# Shaping a nanobody against a bacterial response regulator

A tyrosine sat at the very end of the target chain, with several side chains of the starting nanobody gathered around it. The target was a response regulator transcription factor from Enterobacterales, possibly just one domain of it, and the binder was a 122-residue VHH.

Target sequence: EQAVVQREQPTGGLPIYSLSRRQKEVLKLLANGGTNKQISRQLNISAGTVKVHLESIFHRLLVNNRTQAAMLYFKY

Starting nanobody: QVQLVESGGGLVQPGGSLRLSCAASGFTSGIGAIGWYRQAPGKQRELVARFTLIGDEKYADSVKGRFTISGDNAKNTVYLQMNSLKPEDTAVYYCNADVVVNILTLASANYWGQGTQVTVSS

In silico complex, binder last:
Amino acid sequence: EQAVVQREQPTGGLPIYSLSRRQKEVLKLLANGGTNKQISRQLNISAGTVKVHLESIFHRLLVNNRTQAAMLYFKY
Amino acid sequence: QVQLVESGGGLVQPGGSLRLSCAASGFTSGIGAIGWYRQAPGKQRELVARFTLIGDEKYADSVKGRFTISGDNAKNTVYLQMNSLKPEDTAVYYCNADVVVNILTLASANYWGQGTQVTVSS
């Protein structure tokens, strides 16, 4: 219960420096229409690694899917 | 309640340095962009430096190389390190945040702090 209270973060915090360099590369390719396989080939990483990056990106950007991530990329 | 509170302004000689802070609280939606604007007497408010949730930083040309935006997520605070200050940098500096309030439409709300005065004078 103390751990639950300690894990209560301020809502709407600042995601400053939340994306790694690799995650920015993945997001850019996704926003330009890249599939996981295309991103995997372009960055020379496994498709499983791409999937892990995307899950982290969605969490950090507070989005639910690729379309929303791409929309945020072009809005900002 | 959303709040942006600036601090760190003051009087400084040309060539000096100041660090501004903007403490952010009360945000329930994701902050898409946060940064600094300034307004000198008789002039329009202008962008100084801005950081976005996708990790991009943008600076006004007049401050590139002299000012650096940074942040501390543990403190929910954004900083503006201002070096090599010039009389032309004299202005009220405002913290500004753009918050996405509808992820389906990307509708956003814009919030301002109260401002902090920076005066660069001999």

Every structure and binding change here was predicted by a computational model, and none was measured. Residues are numbered sequentially along each chain, without an antibody numbering scheme.

At the start, the binder's A33, T52, I54 and V100 lay against that tyrosine, Y76, and its D98 hydrogen-bonded to it. CDR1 and CDR2 also met a target loop around P15, while CDR3 reached the target's M71, L72 and K75. Each mutant was built on the baseline, the best design up to that point, and compared with it.

Mutant 1. L53→I, in CDR2, was expected to help. Like the leucine, the isoleucine nestled against the target's P15, L61 and L72, but its backbone also formed a hydrogen bond to S18. Isoleucine branches closer to the main chain, which may have steadied the loop while keeping the hydrophobic fit. I53 entered the baseline.

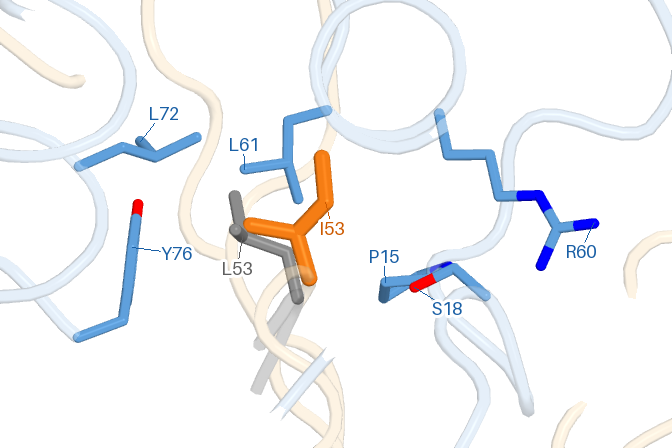
L53→I beside the target's P15, S18, L61 and L72, with the old side chain in gray, the new one in orange and target residues in blue. In every panel, a dashed line is a polar contact in that particular model; the text counts only contacts that most of the models share.

Mutant 2. With G32→R in CDR1, I53→L in CDR2 and V101→G in CDR3, predicted affinity fell. R32 hydrogen-bonded to the backbone of the target's L61 and lay against L72 and Y76, where glycine had offered little. But the binder shifted, and L53 traded P15 and S18 for Y73 and Y76. Position 101 had no lasting contact either way. Undoing the isoleucine probably contributed, and the baseline was kept.

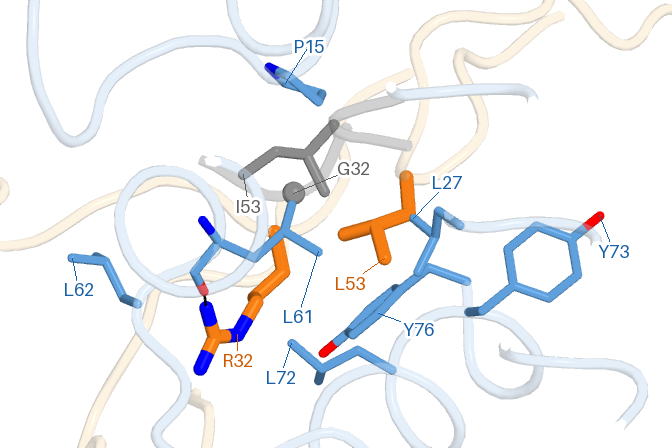
I53→L and G32→R near the target's P15, L61, L72 and Y76.

Mutant 3. F51→Y and G55→D in CDR2, with D98→G in CDR3, were computed to be strongly unfavorable. Glycine could not replace D98's hydrogen bond and packing with the target's Y76. Position 55 lost its backbone bond to K24, and Y51 kept I16 but let go of Y17. A new salt bridge from the binder's D56 to K24 evidently did not cover the losses, and the edits were dropped.

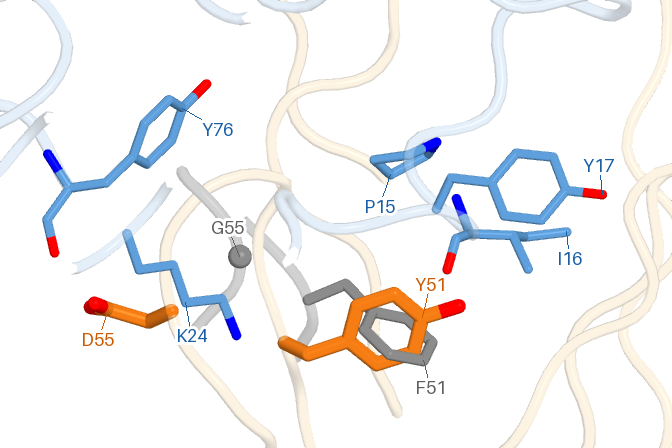
F51→Y and G55→D with the target's I16, Y17, K24 and Y76.

Mutant 4. G30→R, in CDR1, left predicted affinity about the same. The glycine had only grazed the target's L62, whereas the arginine rested on it and hydrogen-bonded to its backbone. The cost of ordering a long, flexible side chain may have cancelled the gain. The baseline retained G30.

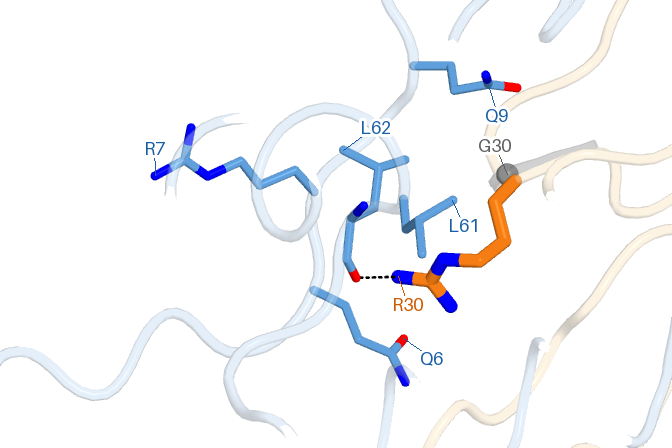
G30→R near the target's L61 and L62.

Mutant 5. A33→V and I34→L in CDR1, plus F51→Y in CDR2, made the nanobody less likely to bind, by the model. V33 still met the target's Y76, L34 moved from P15 to L14 and I16, and Y51 again lost Y17. The whole binder shifted, pulling I53 off P15 and S18, so the reshaped side chains may have disturbed its seating. None was kept.

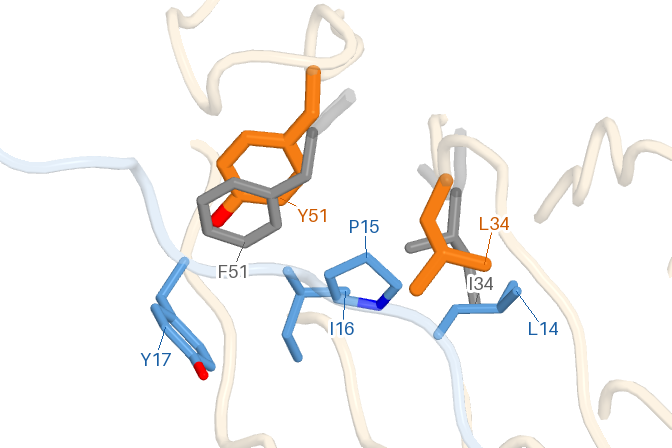
F51→Y and I34→L along the target's L14, P15, I16 and Y17.

Mutant 6. I54→V, in CDR2, was computed to be roughly neutral. Valine held the same target residues, L27, L72, Y73 and Y76, and added L61, while the binder's framework V78 picked up L14 and I16. This hydrophobic patch seemed to accept either branched side chain. I54 stayed for the next mutant.

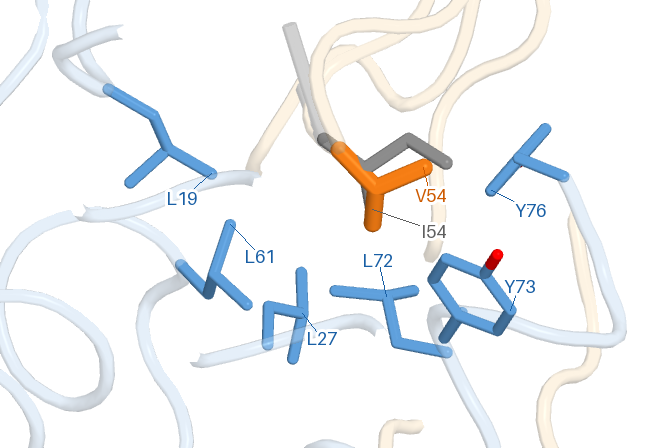
I54→V among the target's L27, L61, L72, Y73 and Y76.

Mutant 7. T28→K in CDR1, I53→D in CDR2 and L104→F in CDR3 were expected to hurt badly. Positions 28 and 104 only brushed the target before and after. D53, however, gave up the packing on the target's P15, L61 and L72 and the bond to S18. A carboxylate is costly to bury among nonpolar groups, making it the likeliest culprit. The baseline stood.

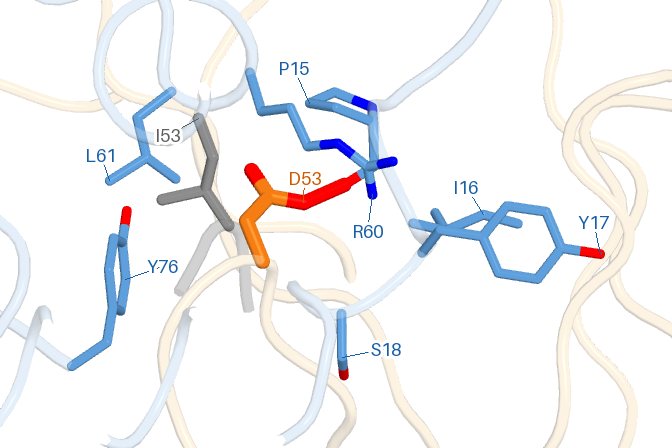
I53→D facing the target's P15, S18 and L61.

Mutant 8. Predicted affinity rose with I54→V in CDR2 and V100→R and S108→Y in CDR3. R100 left the target's Y76 to lie on L62 and hydrogen-bond to its backbone. Y108 exchanged serine's hydrogen bond to K75 for ring packing on L72 and K75, and V54 again added L61. The binder's backbone bonds to S18 and K24 were lost, though its D56 paired with K24. Since V54 alone had been neutral, the CDR3 pair probably supplied the gain. All three edits were carried forward.

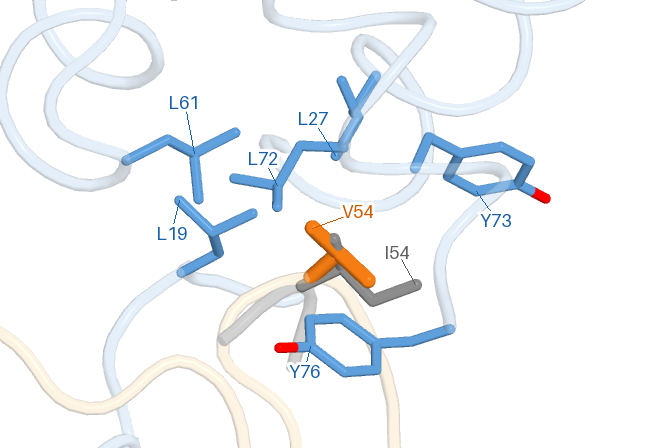
I54→V with the target's L27, L61, L72 and Y73 around it.

Mutant 9. T28→Y, S29→Y and G30→R, all in CDR1, made binding more likely, by the model. R30 lay against the target's G12 and hydrogen-bonded to the backbones of G12 and R60, bridging two parts of the site that glycine had scarcely reached. The tyrosines only skimmed the target near Q6 and G12, and the binder's I103 gained L62. Arginine alone had been neutral in mutant 4, so it may have needed these neighbors or the revised CDR3. This became the baseline, in which I53's bond to S18 was present again.

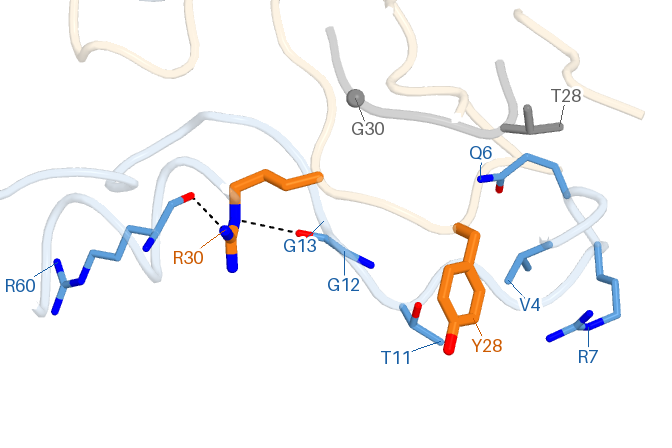
G30→R and T28→Y near the target's Q6, R7, G12 and R60.

Mutant 10. I53→L, V54→I and R100→V restored starting residues in CDR2 and CDR3, and predicted affinity fell sharply. L53 remained well packed but lost the bond to the target's S18, and I54 withdrew from L61 and L72. V100, short and nonpolar, could not maintain arginine's hold on L62. CDR1 gained some hydrogen bonds but lost its backbone pairing with G13. Given the earlier single edits, positions 53 and 100 were the stronger suspects. The baseline was unchanged.

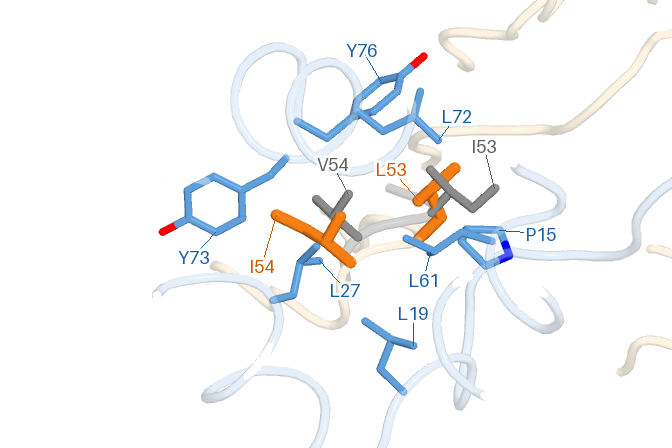
I53→L and V54→I against the target's P15, L27, L61, L72 and Y76.

Mutant 11. F27→Y and Y28→Q in CDR1, together with F51→W in CDR2, were computed to be unfavorable. Y27 covered the target's G13 as phenylalanine had, while Q28 lost the tyrosine's faint contacts. W51 kept I16 but no longer met P15, perhaps because the larger ring fitted that loop less well. These small changes did not single out a cause, and the mutant was set aside.

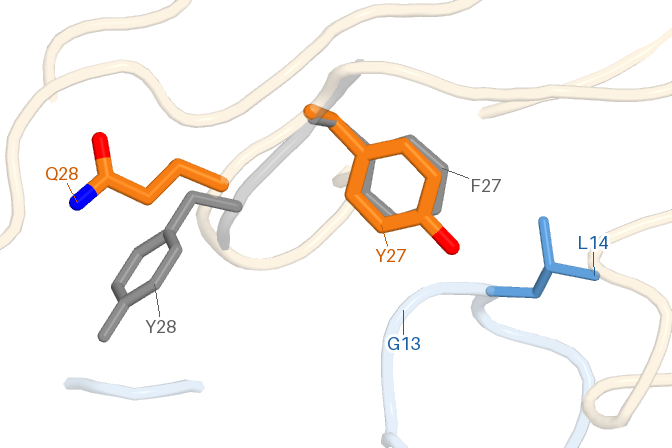
F27→Y and Y28→Q by the target's G13 and L14, with the old binder laid onto the new pose.

Mutant 12. The CDR1 edits Y28→T, Y29→F and R30→G were expected to hurt a great deal. Glycine erased R30's bonds to the target's G12 and R60, and T28 and F29 made only glancing contacts around T11. The binder's I31, A33 and I53 also came away from P15, Y76 and L61, respectively, suggesting that this stretch supported packing beyond itself. The baseline kept its CDR1.

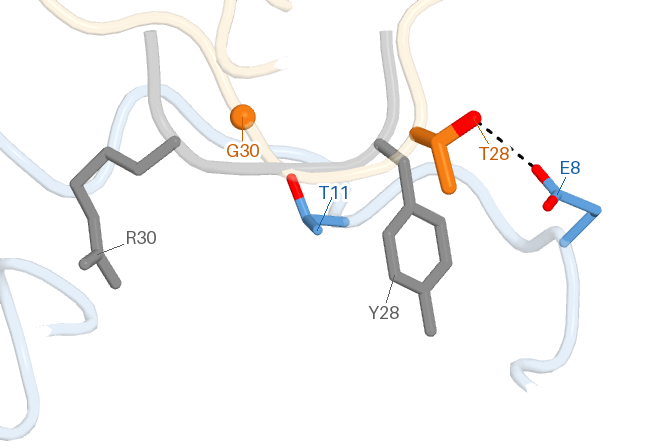
R30→G and Y28→T near the target's E8 and T11, with the old binder laid onto the new pose.

Mutant 13. Y29→H in CDR1, F51→M in CDR2 and R100→G in CDR3 left the nanobody much less likely to bind, by the model. H29 was as peripheral as the tyrosine, and M51 preserved contact with the target's P15 and I16. The clear loss was at G100, which had no side chain to reach L62 and may also have loosened CDR3. The edits were discarded.

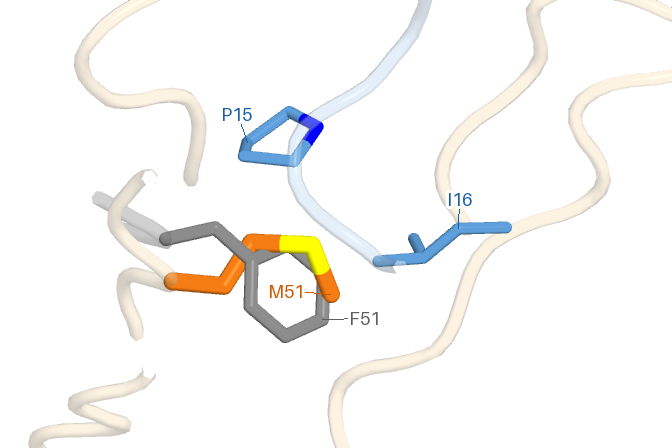
F51→M against the target's P15 and I16.

Mutant 14. On its own, Y108→S in CDR3 lowered predicted affinity. Serine recovered its hydrogen bond to the target's K75 but lost the ring's packing on L72 and K75, and the binder's D98 lost a salt bridge to that lysine. The tyrosine may have held the lysine's long side chain in place for the charge pair. Y108 remained.

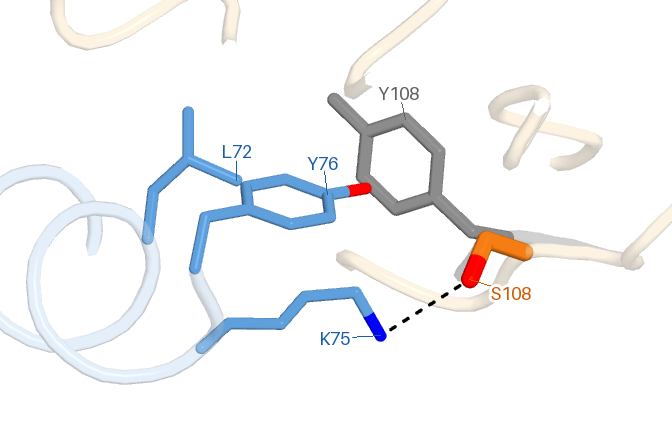
Y108→S beside the target's L72, K75 and Y76.

Mutant 15. I31→V and G32→R in CDR1, with T52→I in CDR2, were computed to be highly unfavorable. V31 preserved its contacts with the target's G13 and P15, and I52 still lay on Y76. R32 added packing and a hydrogen bond to Y76, but brought positive charge close to K75, whose salt bridge with the binder's D98 disappeared. Repulsion and crowding were plausible causes, and nothing was adopted.

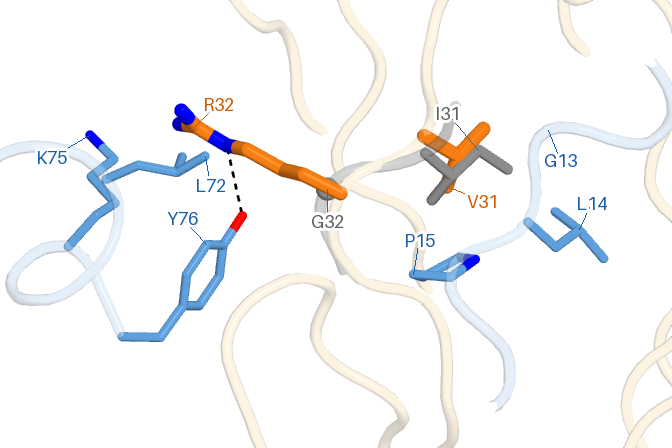
I31→V and G32→R near the target's G13, P15, K75 and Y76.

Mutant 16. Predicted affinity dropped steeply with I31→M in CDR1 and I53→M and V54→H in CDR2. M31 slipped off the target's P15, M53 abandoned S18 and L61 for Y76, and the more polar H54 lost L61 and L72. The binder's D98 also lost its bonds to K75 and Y76. Compact, branched side chains appeared to suit these spots better, though the effects could not be separated. The baseline held.

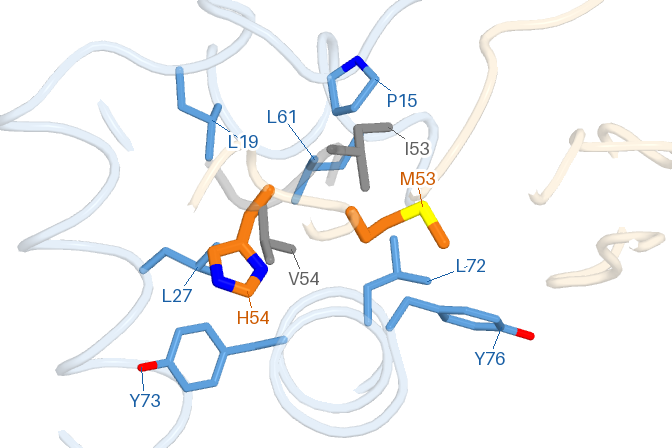
V54→H and I53→M amid the target's L27, L61, L72, Y73 and Y76.

Mutant 17. R30→K and A33→L in CDR1, along with F51→Y in CDR2, were expected to hurt severely. Lysine kept the bond to the target's R60 backbone but not to G12, perhaps lacking the span of arginine's forked tip. Y51 lost P15. The bulkier L33 stayed on Y76 and may have displaced CDR2, where T52, I53 and V54 lost the target's Y76, L61 and L27, respectively. These edits went no further.

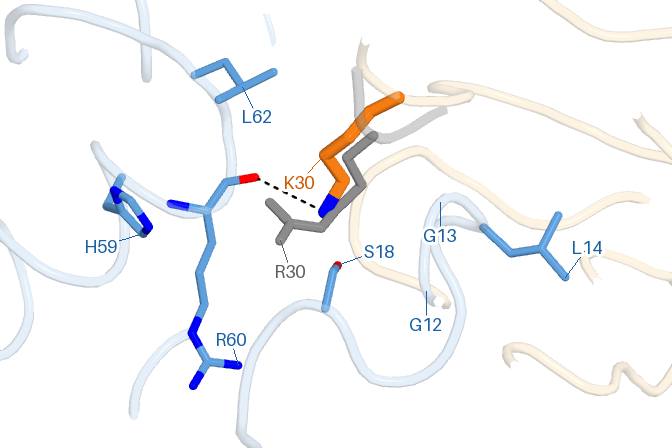
R30→K near the target's G12, R60 and L62.

Mutant 18. By the model, Y28→T and G32→V in CDR1 plus Y108→S in CDR3 made binding far less likely. S108 hydrogen-bonded to the target's K75 and Y76, but the ring packing and D98's salt bridge vanished again. T28 stayed marginal, and V32 gained packing on Y76. The decline exceeded that of Y108→S alone, implicating the CDR1 edits too, although their contacts did not explain why. The baseline was retained.

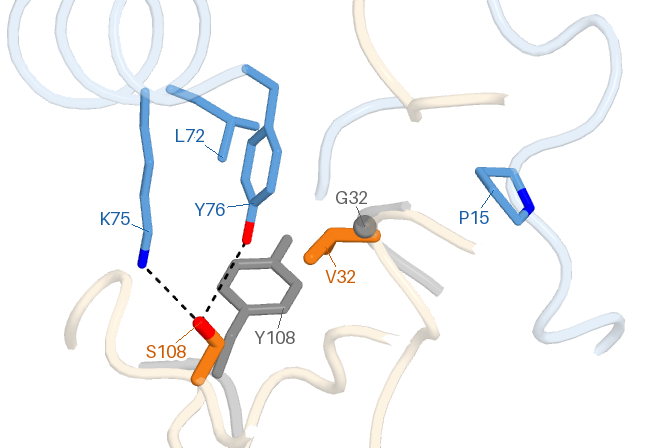
Y108→S and G32→V around the target's L72, K75 and Y76.

Mutant 19. I31→F, in CDR1, was computed to be very unfavorable. The backbone bond with the target's G13 survived, but the ring settled on G13 and L14 instead of P15. The binder's A33 lost Y76, and both I53 and V54 lost L61. An aromatic ring was probably too bulky here, disturbing the neighboring hydrophobic contacts. I31 stayed.

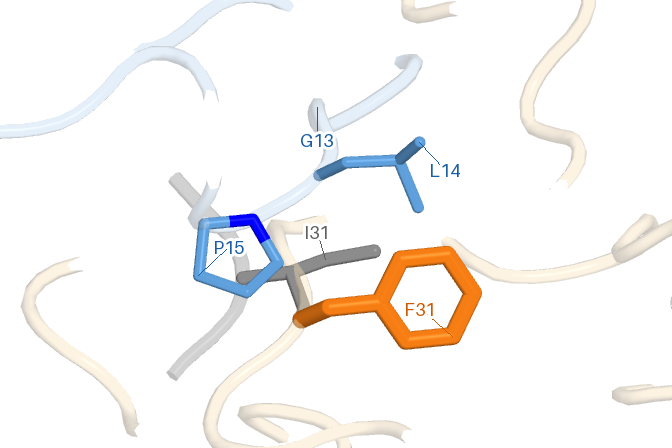
I31→F beside the target's G13, L14 and P15.

The best design overall was mutant 9, which carried T28→Y, S29→Y, G30→R, L53→I, I54→V, V100→R and S108→Y. Its predicted binding was far better than that of the start, and its interface was modelled with confidence.

Final nanobody: QVQLVESGGGLVQPGGSLRLSCAASGFYYRIGAIGWYRQAPGKQRELVARFTIVGDEKYADSVKGRFTISGDNAKNTVYLQMNSLKPEDTAVYYCNADVRVNILTLAYANYWGQGTQVTVSS

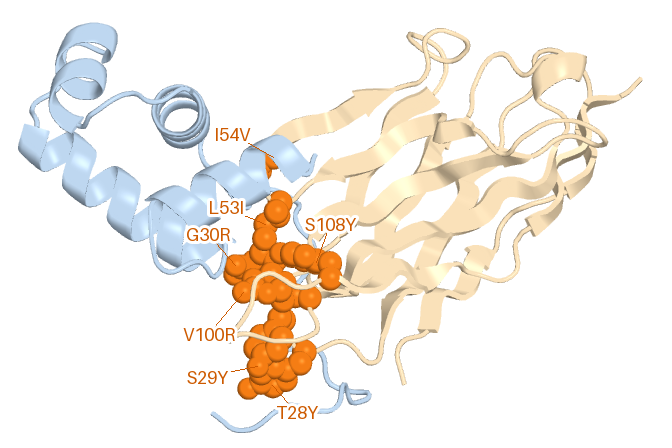
The final complex, with the target in pale blue, the binder in pale orange and side chains that differ from the start as orange spheres.

Against this target, the predictions favored compact, branched hydrophobic side chains at the center. That meant isoleucine at binder position 31 against the target's P15, isoleucine at 53 against L61 and L72, and valine or isoleucine at 54 against L27 and Y73. Around them, they favored tyrosine at 108 on the target's L72 and K75, with the binder's D98 pairing with K75 and Y76. The best design also used arginines at 30 and 100 to reach the target backbone at G12, R60 and L62, and kept F51 on P15 and I16, though evidence for these came from combined edits and R30 alone was neutral.

The predictions argued most directly against phenylalanine at binder position 31, leucine at 53 and serine at 108. With less certainty, they discouraged charged or polar side chains at 53 and 54, positive charge near the target's K75, and added bulk at the binder's G32 and A33. New contacts tended not to pay when they came at the expense of the hydrophobic center or the salt bridge to K75.